# Side-chain variants of a minibinder against a HicB-like antitoxin

The target is a bacterial protein containing a HicB-like antitoxin domain.

Target sequence: MNVLYPAQITFNKSDNRFFVQFPDIPEAITEGESEEEAFFNASEVLTLAIEGRLEEGMEVPQPSKCTDQQKFISPSVRAQASLLIRWAKLSGDHTTSEIARSLNTSWPAVSRLEDPKHWPSLRQLEKIANVLGQQLIISMEPLPKGH

Starting binder sequence: MTLAEQIREVVNKYGFDEYTFDLAIKFAETLIEMLKKALEELAKSLEDPKNAKLYEKTMKQLAKTIEFLEIGKKFRDEYRAREAANQ

In silico complex, binder last:
């Protein structure tokens, strides 16, 4: 599972602006006056759109394949954590109650880990990943050119 | 090309339906409310130059987001009219 969404970024010569759109998350539309601004705005609106869907109990589709003309954009780490937990829970057909029992904790504490506005600790993420039969892997990548 | 023309190209390329328009409009409305709340907080301490600068940037973002919302509503109305004509 990964949380890198393809974005279509199109330069408009007539106004020197970069228009950003996400095929998988159609409401996440933005623009920037430079490529750097467009990438920053793209990550910000993608995060907000994902958070909004999670708050409404809506499905968040997994990312599509990136084409040659598209760029990968990641949402905030907080939104990534919430999505990975949700997707691992759904793929393994786990309930919140089952997870709470396995972690020896309360139902609300587990539910909070799926809250896109909650900042979980690394310890919490590691514990829930193990209960879900997942291995938590943390990595860093260079920022895109122009950052 | 205008912002409306750029949004039209996206709508046509991905074939927006009523659900997709409603989703985009709800998203824009939510972002507007968040930006208004941020402006209210920043307005409390505009004597700080950092906050005054951020206030101006947030105002520009709010204006742009309102433009997105109005274009989205216009295109949803057009979509609804086309669907009604096909009944």
């Amino acid at each position: 599972m990964n949380v890198l969404y393809p974005a279509q970024i199109t330069f408009n010569k007539s106004d020197n602006r970069f228009f950003v759109q996400f095929p998988d998350i159609p409401e996440a539309i933005t623009e920037g006056e430079s490529e750097e601004e467009a990438f920053f705005n793209a990550s910000e609106v993608l995060t907000l759109a994902i958070e909004g869907r999670l708050e409404e109990g809506m499905e968040v589709p997994q990312p599509s394949k990136c084409t040659d003309q598209q760029k990968f954009i990641s949402p905030s780490v907080r939104a990534q954590a919430s999505l990975l937990i949700r997707w691992a829970k759904l793929s393994g057909d786990h309930t919140t109650s089952e997870i709470a029992r396995s972690l020896n904790t309360s139902w609300p504490a587990v539910s909070r880990l799926e809250d896109p506005k909650h900042w979980p600790s690394l310890r919490q993420l590691e514990k829930i990943a193990n209960v879900l039969g997942q291995q938590l892997i943390i990595s860093m990548e260079p920022l895109p050119k122009g950052h | 090309m205008t912002l409306a023309e750029q949004i039209r190209e996206v709508v046509n390329k991905y074939g927006f339906d009523e659900y997709t328009f409603d989703l985009a409009i709800k998203f824009a409305e939510t972002l507007i409310e968040m930006l208004k709340k941020a402006l209210e907080e920043l307005a409390k301490s505009l004597e700080d130059p950092k906050n005054a600068k951020l206030y101006e940037k947030t105002m520009k973002q709010l204006a742009k987001t309102i433009e997105f919302l109005e274009i989205g509503k216009k295109f949803r109305d057009e979509y609804r009219a086309r669907e009604a004509a096909n009944q």

All structures and binding effects described here are computed predictions, and none has been measured.

Design 1. Phe68→Ala removes a ring in the binder's third helix that rests against target Ile29. The bottom line is that predicted binding is unaffected. Ala68 makes no lasting contact, while binder Lys64 gains a salt bridge to target Asp15, so the ring appears dispensable here. The starting binder remains the parent sequence, the best so far and the basis for the next mutation.

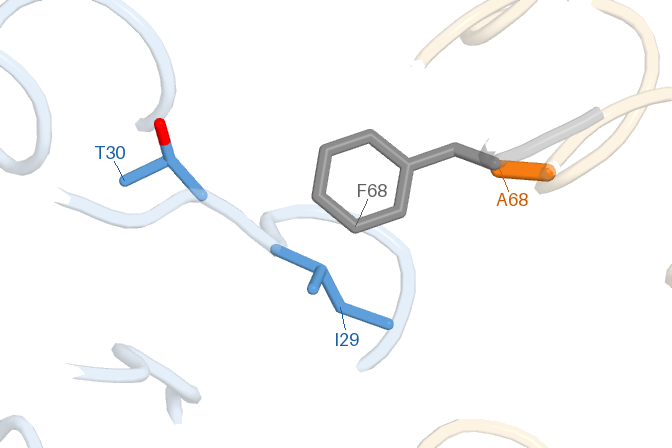
Phe68→Ala near target Ile29 and Thr30, with the old side chain in gray, the new one in orange and target residues in blue. Each close-up shows one of several predicted models, with close polar atoms joined by dashes; only those that persist from model to model count as bonds in the text.

Design 2. Gln61→Asn shortens a third-helix amide that has no stable partner on the target. This variant is predicted to bind about as well as the parent sequence, which stays. Asn61 also lacks a partner, which probably explains the indifference.

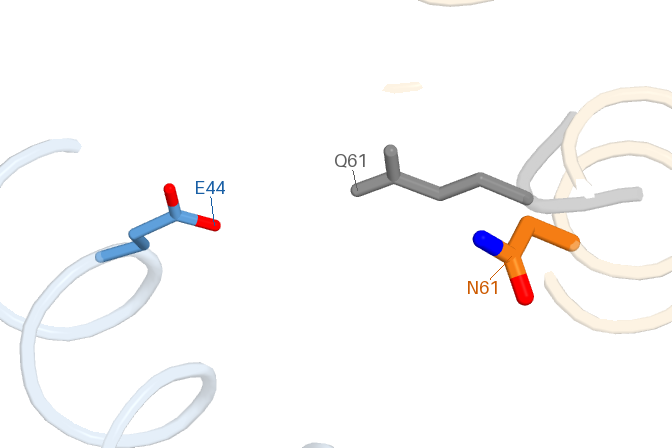
Gln61→Asn, shown with target Glu44.

Design 3. Val10→Ile enlarges a first-helix side chain lying against target Phe19 and Gln21. For the binder carrying it, modelled association is on par with the parent sequence, and valine stays. Isoleucine meets the same residues, so its extra carbon seems to be accommodated without benefit.

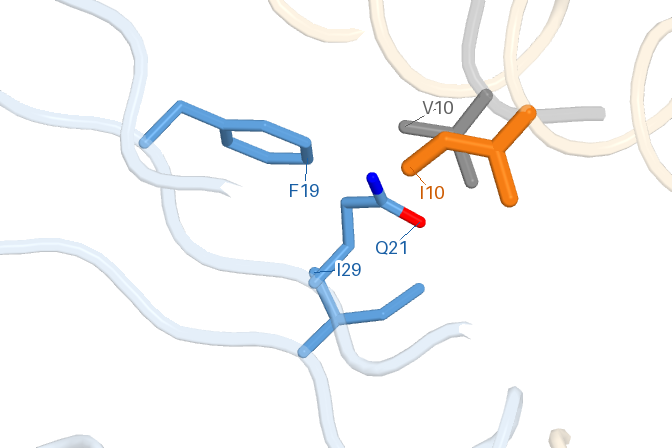
Val10→Ile with target Phe19, Gln21 and Ile29.

Design 4. Leu3→Ala trims a first-helix residue that touches target Phe19. The result is likely a poorer binder than the parent sequence and is set aside. The variant cannot be placed reliably on the target, so its contacts are uncertain. A methyl group plausibly cannot reproduce the fit of leucine against the aromatic ring.

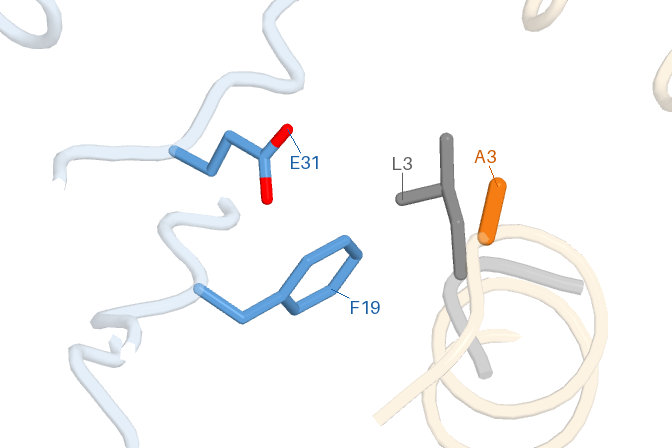
Leu3→Ala with target Phe19 and Glu31, the variant superimposed on the earlier design's pose.

Design 5. Lys26→Glu reverses a second-helix charge that forms a salt bridge with target Glu56. Once mutated, the binder is expected to hold the target more loosely, so lysine stays. No trustworthy bound arrangement emerges, but replacing an attractive ion pair with neighbouring carboxylates is a reasonable explanation.

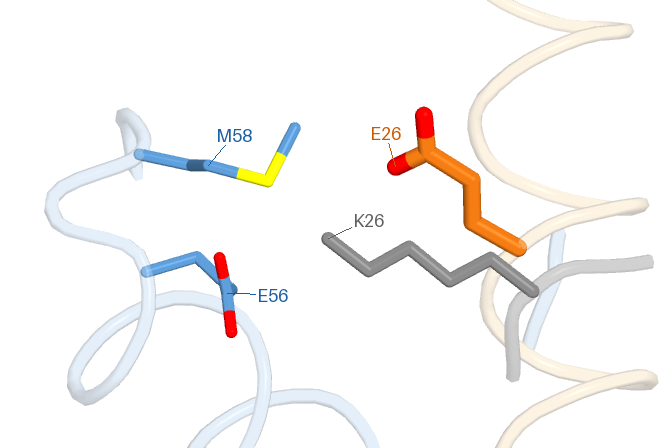
Lys26→Glu with target Glu56 and Met58.

Design 6. Thr20→Trp puts a large ring where the second helix meets target Pro26. With it in place, the binder matches the parent sequence in predicted binding, and the mutation is not kept. Trp20 lies against target Arg53 instead, while binder Tyr14 trades target Gln21 for Pro26. These exchanges may simply cancel.

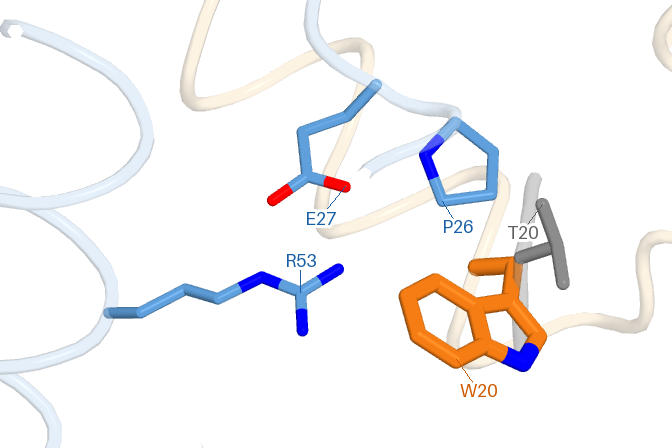
Thr20→Trp with target Pro26, Glu27 and Arg53.

Design 7. Leu35→Tyr replaces a second-helix residue that makes no persistent target contact. The predicted outcome is greatly improved binding, and this design becomes the parent sequence. Tyr35 has no steady partner in this model either, although binder Leu31, a turn away, now reaches target Leu48. The effect may be indirect, but the contacts do not account for its size.

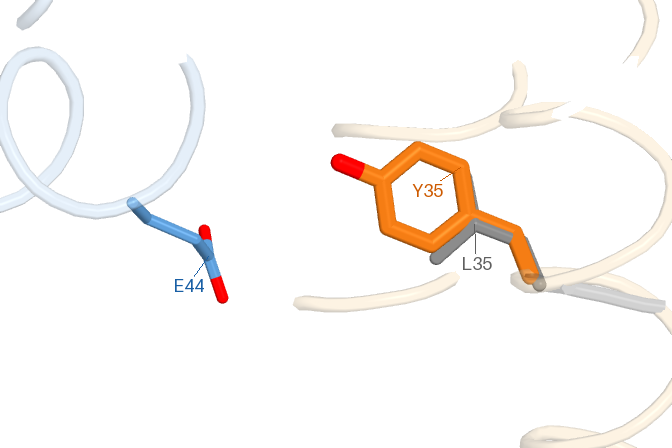
Leu35→Tyr, shown with target Glu44.

Design 8. Leu31→Tyr enlarges the binder residue that now touches target Leu48. The variant is predicted to bind far worse and is dropped. Yet Tyr31 contacts target Glu44, Val45 and Leu48, with hydrogen bonds to the Glu44 side chain and the backbone of Glu44 and Val45. These gains do not explain the result. Perhaps fitting a bulky, polar ring against the target helix costs more than the bonds repay.

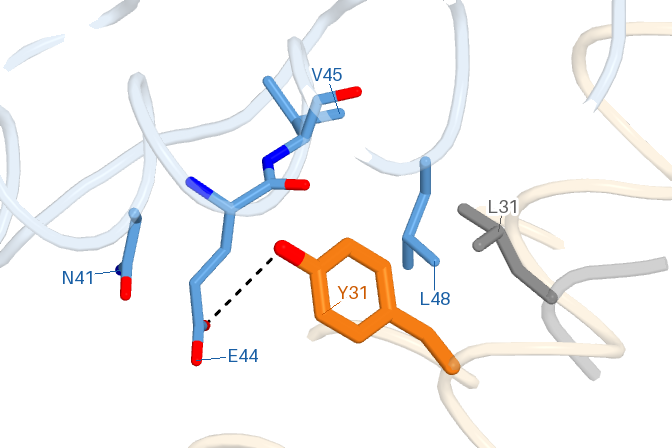
Leu31→Tyr with target Asn41, Glu44, Val45 and Leu48.

Design 9. Gly72→Phe adds a side chain at a third-helix position with no regular target contact. Computed association is strongly favored over the parent sequence, and the mutation is carried forward with Tyr35. Phe72 settles on target Ile29, and binder Met1, Leu3 and Gln6 engage target Arg17, although some packing elsewhere lapses. Burial of the hydrophobic Ile29 side chain is the likely source of the gain.

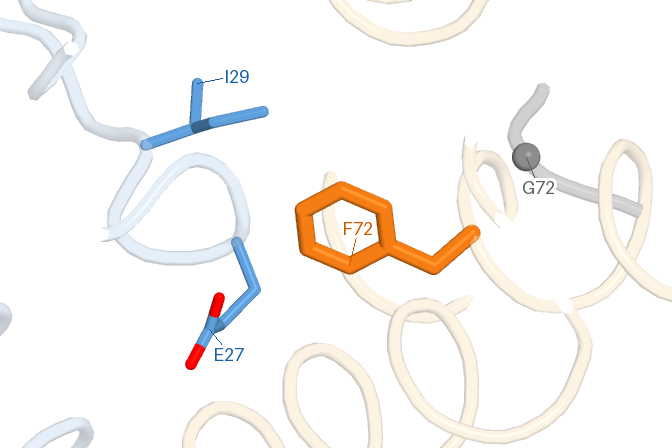
Gly72→Phe with target Glu27 and Ile29.

Design 10. Gln6→His alters a first-helix residue that hydrogen-bonds to target Arg17 and leans on Phe19. This is predicted to be a poorer binder than the parent sequence, so glutamine stays. His6 keeps the Phe19 contact but loses the hydrogen bond, and binder Met1 and Leu3 also release Arg17. The rigid ring may be unable to position a polar atom as the flexible amide does.

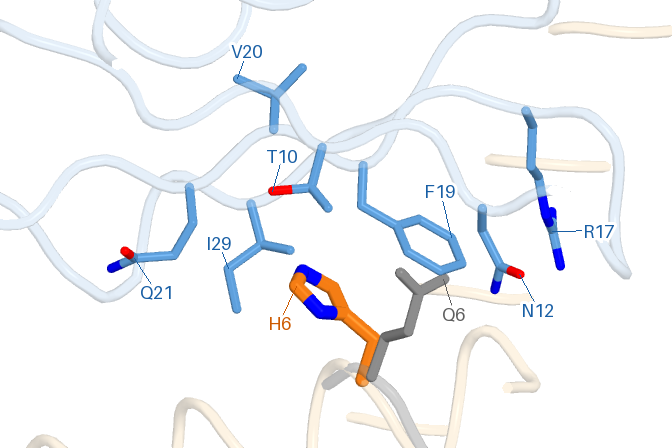
Gln6→His amid target residues including Asn12, Arg17 and Phe19.

Design 11. Phe16→Asn changes a residue in the loop after the first helix, where it covers target Pro26 and Glu27. With this mutation, the binder is expected to bind far more loosely, and it is discarded. Asn16 holds no stable contact, and the binder's N-terminal residues lose target Arg17. A small amide is probably a poor substitute for an aromatic face against proline.

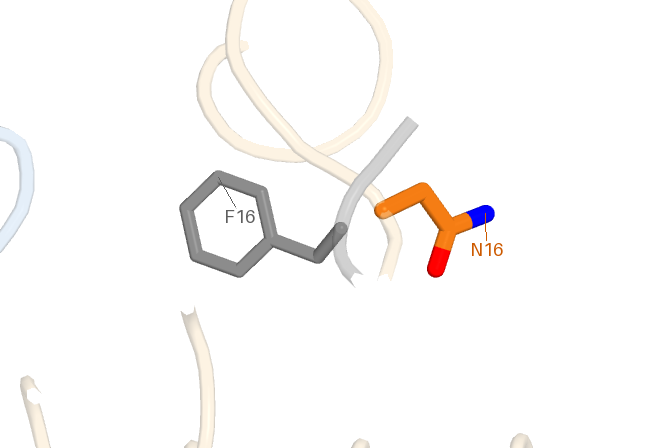
Phe16→Asn, with the old binder superimposed on the new pose and no target residue near enough to draw.

Design 12. Phe72→Glu puts a charge in place of the binder ring that covers target Ile29. In the prediction, this binder falls far short of the parent sequence, so Phe72 stays. Glu72 only grazes Ile29, and binder Val10 loses its contact there too. Since glycine also fares much worse than phenylalanine, this site seems to reward nonpolar bulk.

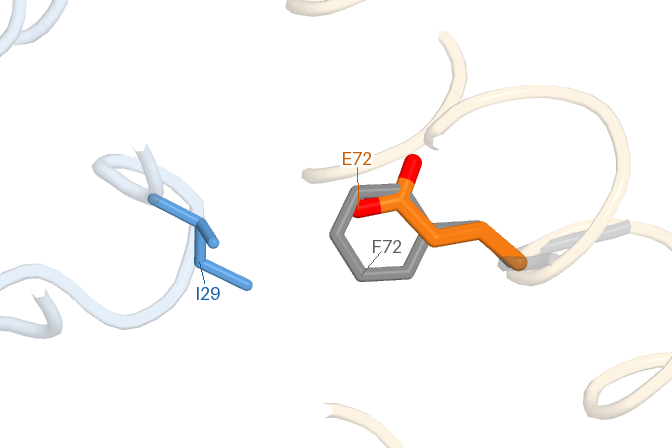
Phe72→Glu with target Ile29, the old binder superimposed on the new pose.

Design 13. Leu31→Gly removes a second-helix side chain now lying against target Glu44 and Leu48. The net result is poorer predicted binding, and leucine is retained. Gly31 scarcely reaches Leu48, and glycine may also loosen the helix. Taken with the tyrosine variant, this suggests a space suited to a medium-sized aliphatic group.

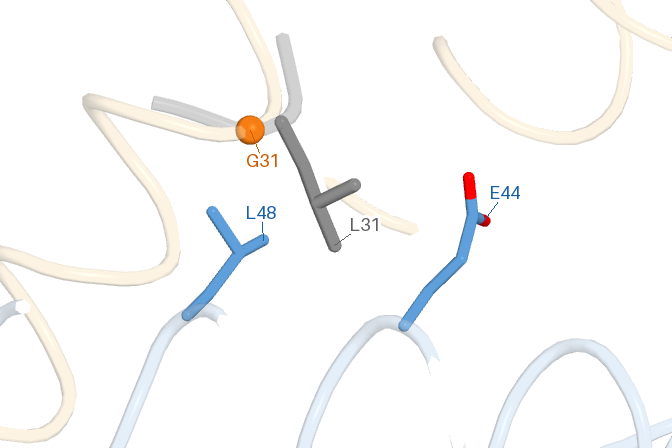
Leu31→Gly with target Glu44 and Leu48.

Design 14. Leu3→Trp enlarges a binder residue in contact with target Arg17 and Phe19. According to the model, the variant binds far worse, so it is not adopted. Trp3 spreads over target Phe19, Thr30 and Glu31, but the N-terminal contacts with Arg17 disappear and binder Ile7 leaves target Ile29. The indole may displace the first helix. With alanine also disfavored, an intermediate size seems to fit best.

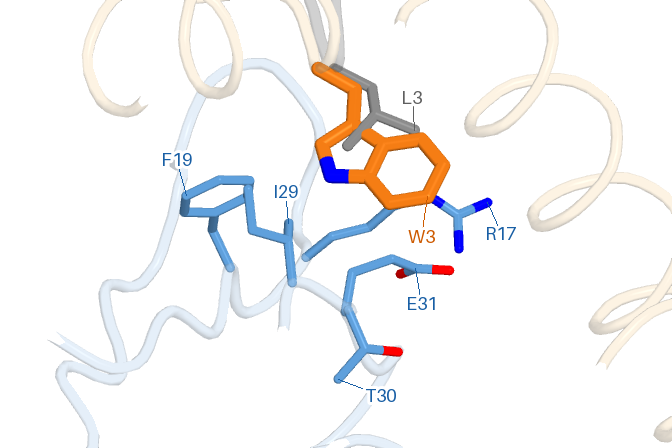
Leu3→Trp with target Arg17, Phe19, Ile29, Thr30 and Glu31.

Design 15. Phe27→Ile replaces a second-helix ring that sits against target Glu27, Ala28, Val45 and Leu48. Modelled association is favored over the parent sequence, and Ile27 is carried forward with Tyr35 and Phe72. Isoleucine contacts target Glu27, Leu48 and Ala49. Binder Ala24 regains target Glu27, binder Lys57 pairs with target Glu37, and binder Gln6 switches from target Arg17 to Asn12. The smaller side chain may let the helices seat more comfortably.

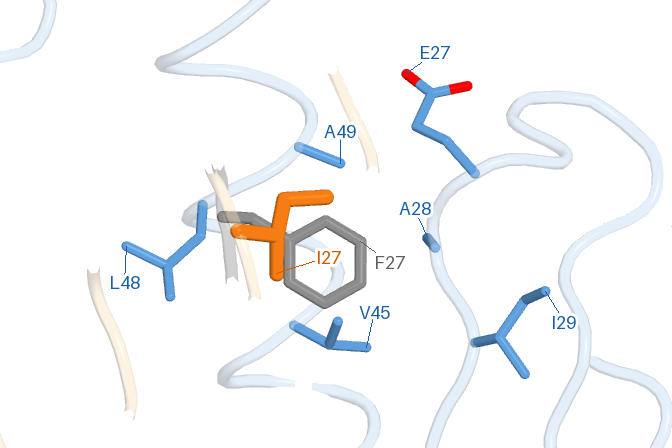
Phe27→Ile amid target residues including Glu27, Val45, Leu48 and Ala49.

Design 16. Phe68→Leu shrinks a binder side chain that now spans target Ile29, Thr30 and Glu31. Predicted binding is on par with the parent sequence, which is kept. Leu68 only brushes Ile29 and Thr30, while binder Lys64 gains a salt bridge to target Glu33. As with alanine, the ring's contacts appear to be minor or easily replaced.

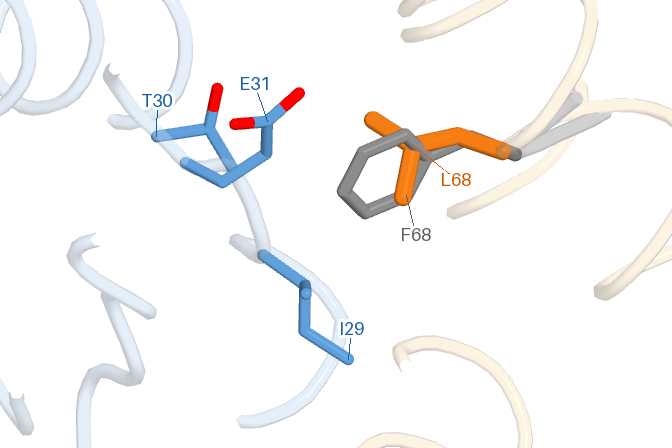
Phe68→Leu with target Ile29, Thr30 and Glu31.

Design 17. Lys60→Arg preserves a third-helix positive charge that is only just in reach of target Glu33. After the exchange, the binder is expected to bind as before, and the parent sequence stands. Arg60 forms a salt bridge with Glu33, but the cost of ordering and desolvating the pair may offset its attraction.

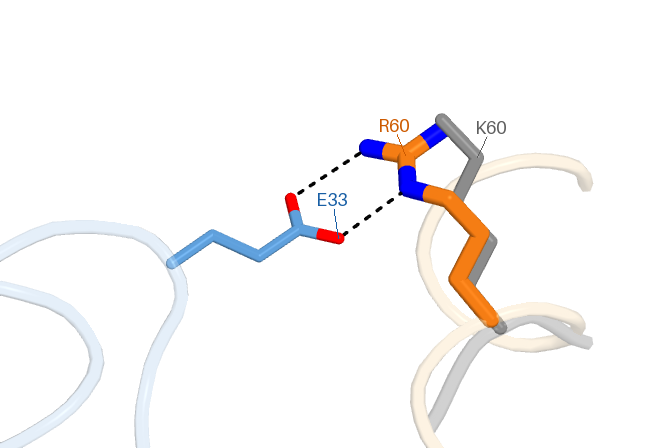
Lys60→Arg, shown with target Glu33.

Design 18. Met1→Leu changes the binder's first residue, which makes backbone hydrogen bonds with target Asn12 and Ser14. With Leu1 in place, computed binding matches that of the parent sequence, so methionine stays. The backbone bond to Asn12 persists without the one to Ser14, and side-chain identity seems to matter little in this exchange.

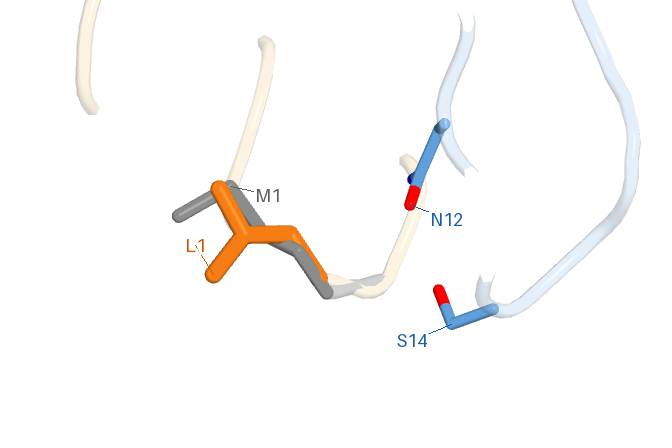
Met1→Leu with target Asn12 and Ser14.

The best design overall is design 15, carrying Phe27→Ile/Leu35→Tyr/Gly72→Phe. It is predicted to bind far better than the starting binder, and its interface is modelled with confidence.

Final binder sequence: MTLAEQIREVVNKYGFDEYTFDLAIKIAETLIEMYKKALEELAKSLEDPKNAKLYEKTMKQLAKTIEFLEIFKKFRDEYRAREAANQ

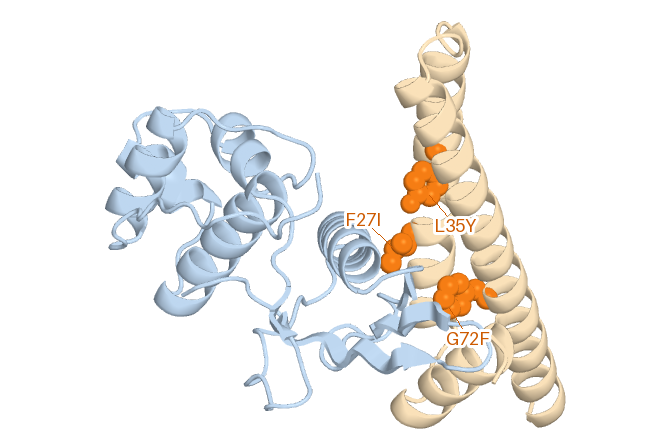
The whole final complex, with the target in pale blue, the binder in pale orange and the side chains of Phe27→Ile/Leu35→Tyr/Gly72→Phe as orange spheres.

Against this target, the predictions favor well-fitted nonpolar side chains supported by polar contacts. Phenylalanine suits binder position 72, over target Ile29, and position 16, over target Pro26. Medium-sized aliphatic residues suit position 3, against target Phe19, and positions 27 and 31, against target Leu48. Tyrosine is strongly preferred to leucine at position 35 and hydrogen-bonds to target Glu44 in the final model, though its advantage appears before that bond does. Binder Gln6, near target Asn12, is worth keeping, as is Lys26, which pairs with target Glu56 at the start and Glu55 at the end.

The predictions disfavor very small or bulky aromatic residues at binder positions 3 and 31, polar replacements for the rings at 16 and 72, histidine at 6 and a negative charge at 26. Positions 1, 10, 20, 60, 61 and 68 tolerate the mutations tried without gain. An added hydrogen bond or salt bridge does not by itself promise tighter predicted binding, which seems to depend more on the fit of each side chain.